# Substitutions in a minibinder against a DUF721 protein

The target is a bacterial DUF721 domain-containing protein.

Target sequence: MKLNQQLNLKEVLLAALKSKLNSSDYCALLLYEKWESICGKEISEKTKPKSLYKNVLTVSVENPVLIFELGFIKNEFITKINEFFSSEINGLHLDKTIKIKNIRFVNK

Starting binder: NNKSELRAEILFNLGRALRILDEANLTVDQVSEKEIEDIFDAADALVDALKALDDDDDDDEEAIEELVRALFDAIMDAKRAARQ

All structures and binding outcomes here come from computed models, not measurements.

## R to K at position 7, L to V at 11, R to E at 19

In the binder's first helix, R7 and R19 form salt bridges with target D25 and E36, while L11 lies against target D25 and Y32. My read on the prediction: probably a loss in affinity. E19 pairs with target K48, but K7 finds no partner and V11 trades target Y32 for A28 and L29. Valine may be too short here.

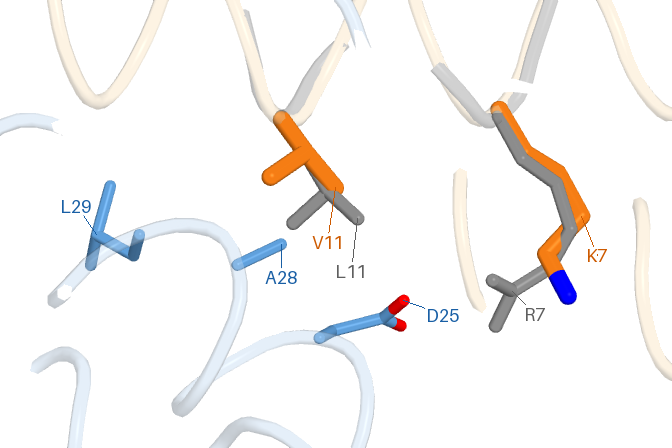
Substitutions at positions 7 and 11 near target D25, A28 and L29, with the old binder overlaid on the new pose (old side chains gray, new orange, target blue). Dashes in these pictures mark polar contacts in a single prediction; only those that persist from model to model count as bonds in the text.

## A to R at position 8, L to K at 11, L to Y at 14, D to L at 29

Binder A8 grazes target Y32 and K50, L11 meets target D25 and Y32, L14 meets target L17, and loop residue D29 brushes target Q6. Against the incumbent, still the starting design, this candidate is a far weaker predicted binder. K11 pairs with target D25 but abandons Y32, and R8 sits near the like-charged target K50. Both could be costly.

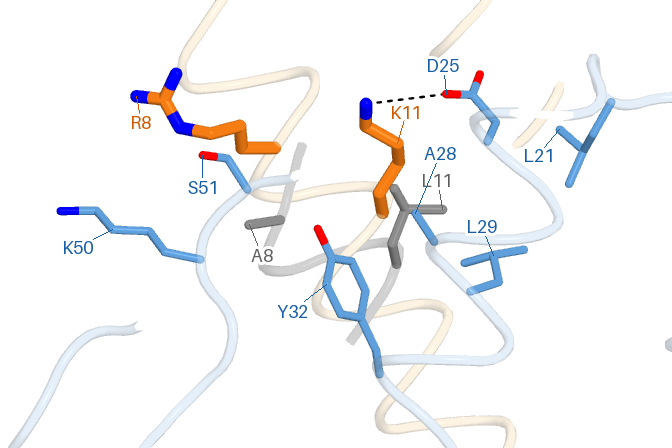
Substitutions at positions 8 and 11 near target D25, Y32 and K50.

## F to I at position 12, G to A at 15, D to S at 29, D to R at 54

Binder F12 rests on target Y32 and K48, G15 and D29 make only glancing contact, and second-helix D54 has no steady partner. The predicted interface is likely better than the incumbent's, so all four substitutions carry forward. I12 and A15 both lie against target Y32, and S29 hydrogen-bonds to the backbone of target Q5. Alanine plausibly fills a small gap while steadying the helix, though its contribution is not isolated.

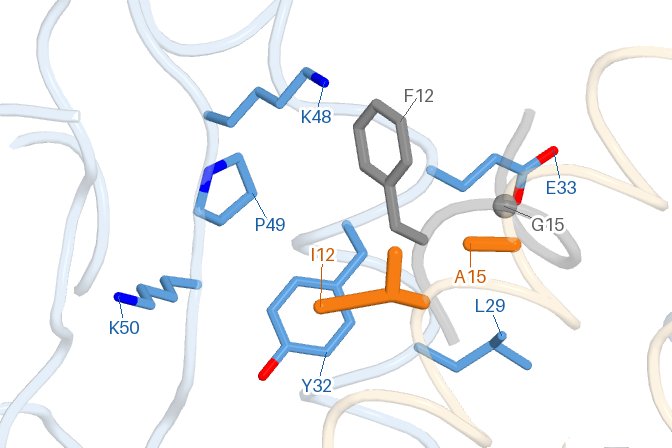
Substitutions at positions 12 and 15 near target Y32, E33 and K50.

## L to M at position 11, L to F at 14, L to F at 18

Binder L11 touches target L21, D25 and Y32, L14 touches target L17, and L18 nestles among target L13, L14, L17 and L29. With these substitutions, the binder is expected to bind less strongly. F18 keeps the same partners and F14 adds target L29, but the binder's S29 hydrogen bond disappears. The rings may nudge the binder out of position.

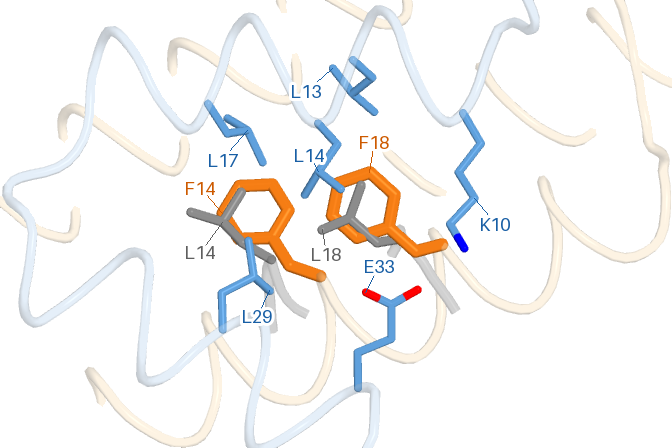
Phenylalanines at positions 14 and 18 near target L13, L14, L17 and L29.

## A to Y at position 15, L to I at 18, V to F at 31

Binder A15 faces target Y32 and E33, L18 occupies the leucine patch, and loop residue V31 skims target L9. I read the models as showing a large loss in affinity. F31 settles on target L9, but I18 loses target L29 and E33, and Y15 gains no partner. Branching near the backbone may limit reach at 18, while tyrosine may crowd 15.

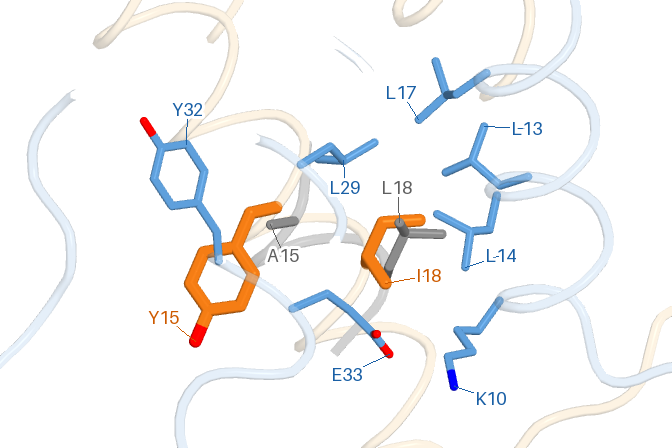
Substitutions at positions 15 and 18 near target L29, Y32 and E33.

## A to S at position 8, I to M at 12, R to L at 19

Binder A8 contacts target S51, I12 contacts target Y32 and K50, and R19 grazes target E33. This candidate is predicted to bind about as well as the incumbent, which stays. S8 hydrogen-bonds to target Y32 and the K50 backbone, while M12 still covers Y32. The new bonds may merely replace bonds to water.

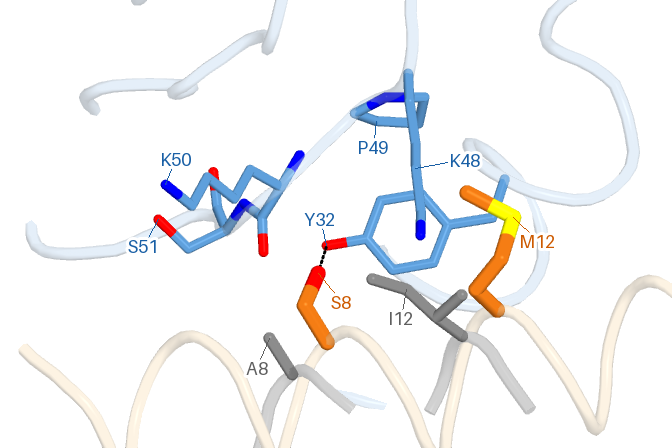
Substitutions at positions 8 and 12 near target Y32, K50 and S51.

## L to P at position 21, T to Q at 27, S to Y at 29, D to Q at 44

Binder L21 lies on target L9 and K10, T27 and S29 border the target's N-terminal loop, and D44 pairs with target K20. The predicted interface is likely far worse than the incumbent's. No reliable binding arrangement emerges, so contacts offer no explanation. Proline could disrupt the first helix, and glutamine cannot keep the salt bridge.

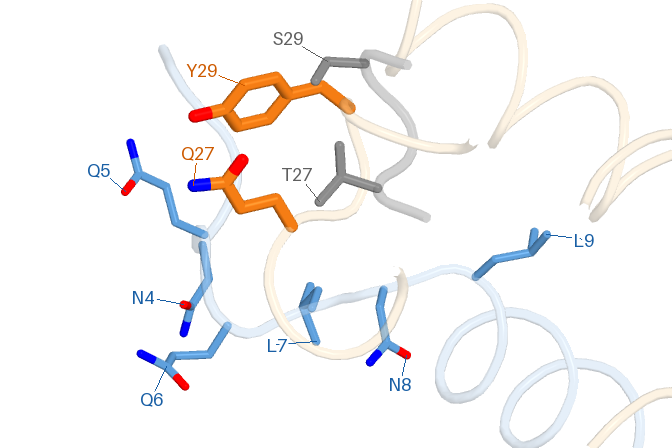
Substitutions at positions 27 and 29 beside target N4 through L9.

## I to D at position 12, L to K at 14, L to F at 26

Binder I12 covers target Y32 and K50, L14 touches target L17, and L26 hydrogen-bonds backbone to backbone with target L9. So altered, the binder is expected to bind far less strongly. The models cannot place it with confidence. Putting charges at two hydrophobic contacts is a plausible cause.

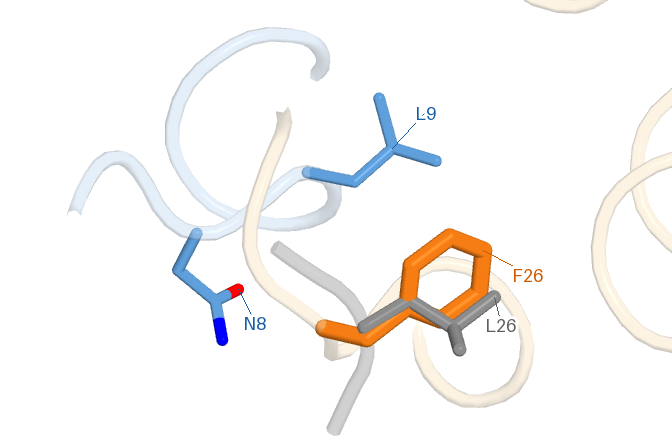
Phenylalanine at position 26 near target N8 and L9, overlaid on the incumbent's pose.

## A to M at position 15, V to W at 47, L to H at 50

Binder A15 sits against target Y32 and E33, while second-helix V47 and L50 touch target L21 and D25, respectively. My read on the prediction: probably a steep drop in affinity. M15 and W47 gain partners, yet binder L11, L14 and L18 each lose one. The added bulk may prop the surfaces apart.

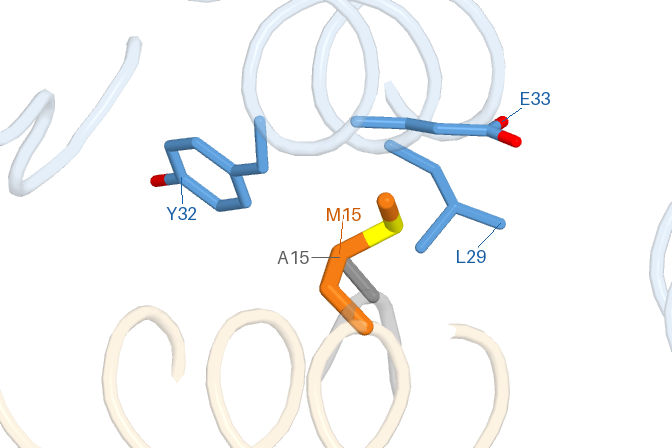
Methionine at position 15 near target L29, Y32 and E33.

## L to F at position 11, L to V at 14, A to S at 15, L to Y at 21

Along the binder's first helix, L11 and A15 share target Y32, L14 meets target L17, and L21 meets target L9 and K10. Set against the incumbent, this candidate is a much weaker predicted binder. F11 and Y21 reach new partners, but V14 loses target L17 and S15 only skims the surface. Extra aromatic contact apparently cannot replace a close fit.

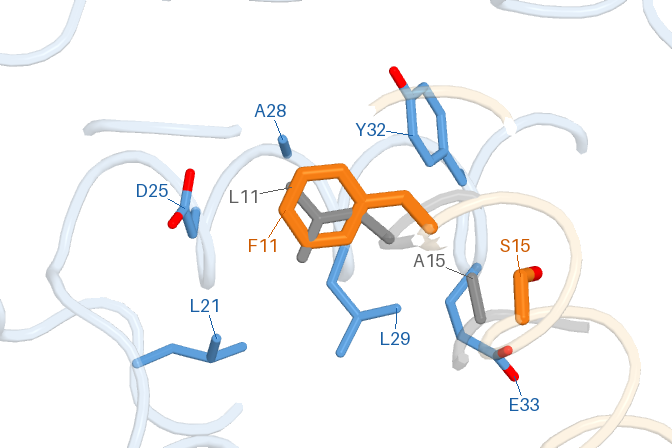
Substitutions at positions 11 and 15 near target D25, L29, Y32 and E33.

## A to E at position 15, L to V at 18, L to F at 21, A to L at 43

Binder A15 touches target Y32 and E33, L18 fills the leucine patch, L21 touches target L9 and K10, and A43 grazes target L13. The modelled interface is likely worse than the incumbent's. F21 and L43 both press on target L13, but V18 loses target L17, L29 and E33. That gap may hurt, as may placing E15 beside the acidic target E33.

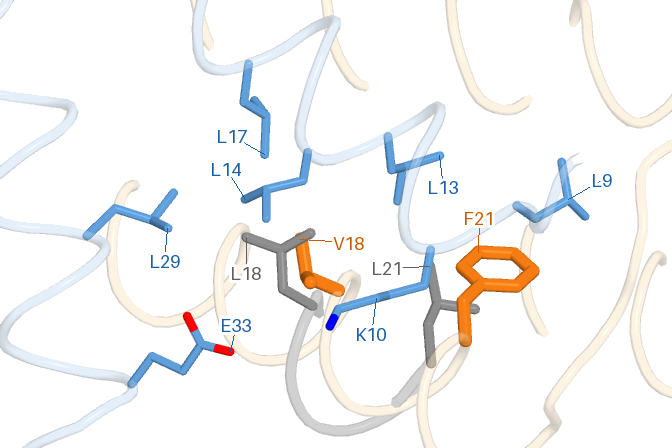
Substitutions at positions 18 and 21 near target L9, L13, L17 and L29.

## L to I at position 14, I to V at 36, L to V at 50

Binder L14, I36 and L50 contact target L17, L9 and D25, respectively. With these substitutions, the binder is expected to bind about as strongly, and the incumbent stays. I14 keeps target L17 and adds L29, V36 keeps target L9, and V50 loosens its contact. These modest aliphatic changes seem to preserve the fit.

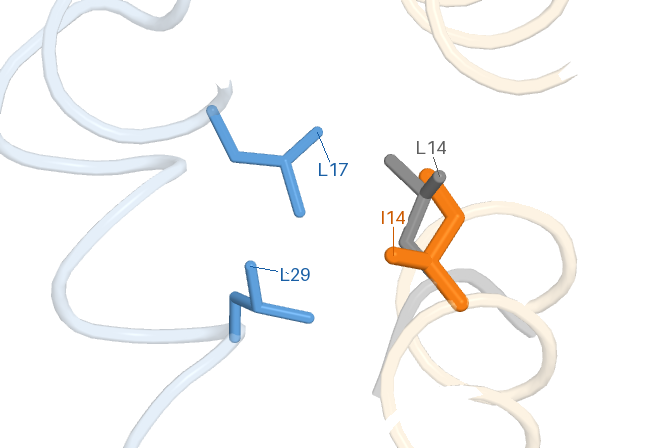
Isoleucine at position 14 near target L17 and L29.

## R to L at position 7, L to V at 21, V to L at 28, F to M at 40

Binder R7 pairs with target D25, L21 touches target L9 and K10, V28 bonds to the backbone of target L7, and F40 covers target V12, L13 and A16. I read the models as showing no real difference, so nothing carries forward. The salt bridge vanishes and M40 loses target A16, but L28 adds target L9 and V12. Gains and losses may cancel.

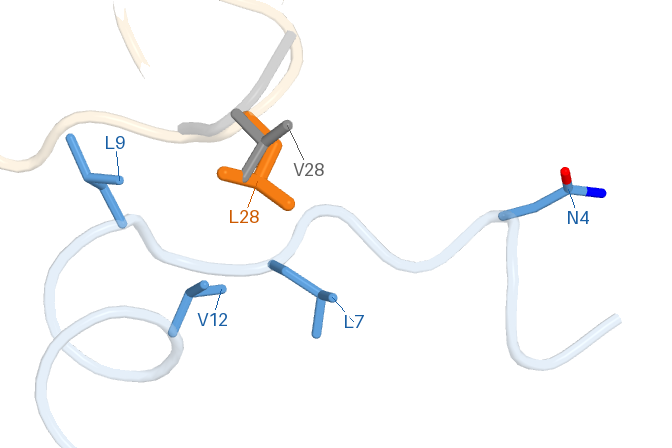
Leucine at position 28 near target L7, L9 and V12.

## A to S at position 8, L to V at 26, T to K at 27

Binder A8 touches target S51, L26 bonds to the backbone of target L9, and T27 brushes the target's N-terminal loop. This candidate is a stronger predicted binder and becomes the incumbent. V26 keeps the backbone bond and adds side-chain contact with target L9, K27 lies along target Q6 and N8, and S8 hydrogen-bonds to target Y32. Since S8 also appeared in a neutral candidate, the loop substitutions may matter more. Valine suits an extended backbone.

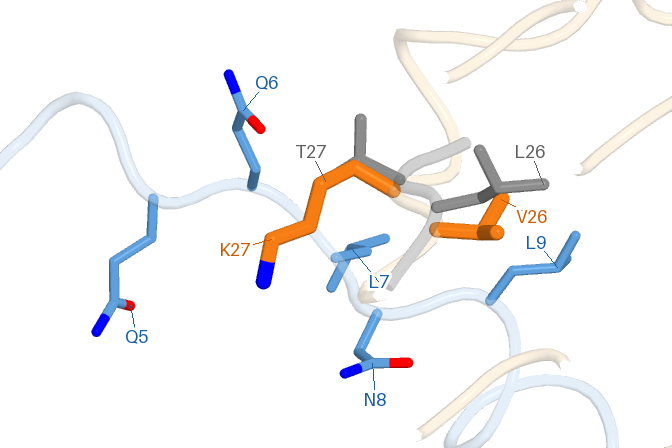
Substitutions at positions 26 and 27 beside target Q6, N8 and L9.

## R to W at position 7, A to G at 15, K to M at 27, L to M at 50

Binder R7 and L50 meet target D25, A15 meets target Y32 and E33, and K27 meets target Q6 and N8. The predicted interface is likely far worse than the incumbent's. W7 replaces the salt bridge with a hydrogen bond, both methionines retain the old partners, and G15 loses target Y32. The missing methyl group may contribute, though the contacts hardly explain so large a drop.

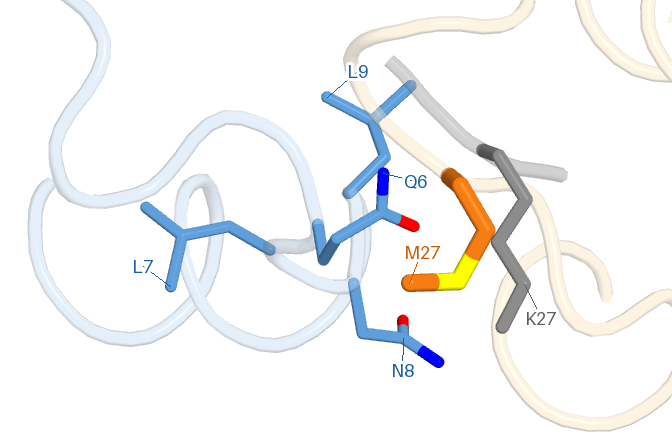
Methionine at position 27 beside target Q6, L7 and N8.

## S to T at position 8, N to L at 25, V to T at 28, L to K at 50

Binder S8 hydrogen-bonds to target Y32, N25 grazes target N8, V28 holds target L7 and L9, and L50 touches target D25. So changed, the binder is expected to bind much less strongly. K50 pairs with target D25, but T8 loses the hydrogen bond, and both loop backbone bonds disappear. Polar T28 may fail to anchor the loop against the target's leucines.

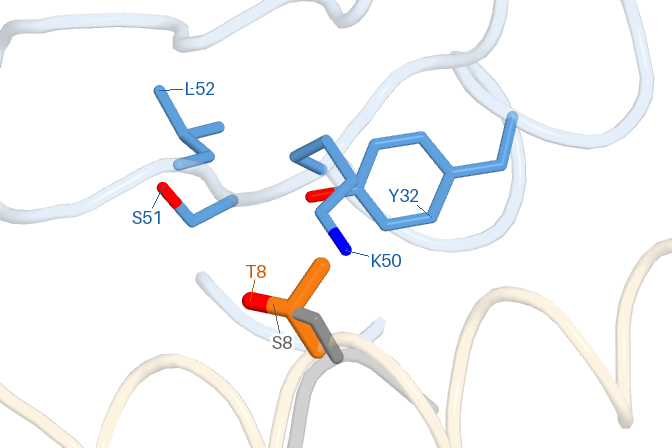
Threonine at position 8 near target Y32, K50 and S51.

## What the predictions favor

The best design, predicted to bind more strongly than the start, carries S8, I12, A15, V26, K27, S29 and R54.

Final binder: NNKSELRSEILINLARALRILDEANVKVSQVSEKEIEDIFDAADALVDALKALRDDDDDDEEAIEELVRALFDAIMDAKRAARQ

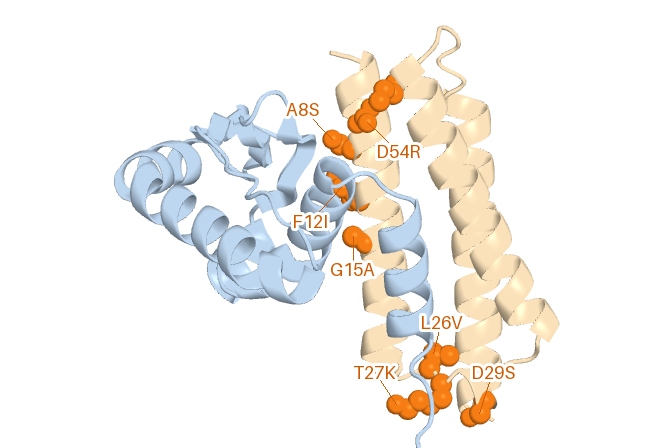
The final complex, with the target pale blue, the binder pale orange and substituted side chains as orange spheres.

Because substitutions came in groups, each preference is an inference. On the binder's first helix, the predictions favor leucine at 11 against target Y32, leucine at 18 in the leucine patch, and alanine at 15. They accept isoleucine or methionine at 12, leucine or isoleucine at 14, leucine or valine at 21, and a small residue at 8.

In the binder's loop, they favor aliphatic residues at 26 and 28, backbone-bonded to target L9 and L7, with lysine between them. On its second helix, F40 covers target V12, L13 and A16, and V47 meets target L21. At the rim, binder D44 pairs with target K20, and binder R7 and R54 with target D25.

The predictions argue against bulk at 15, aromatic rings at 11, 14, 18 or 21, proline in the first helix, and charged or polar replacements for hydrophobic anchors.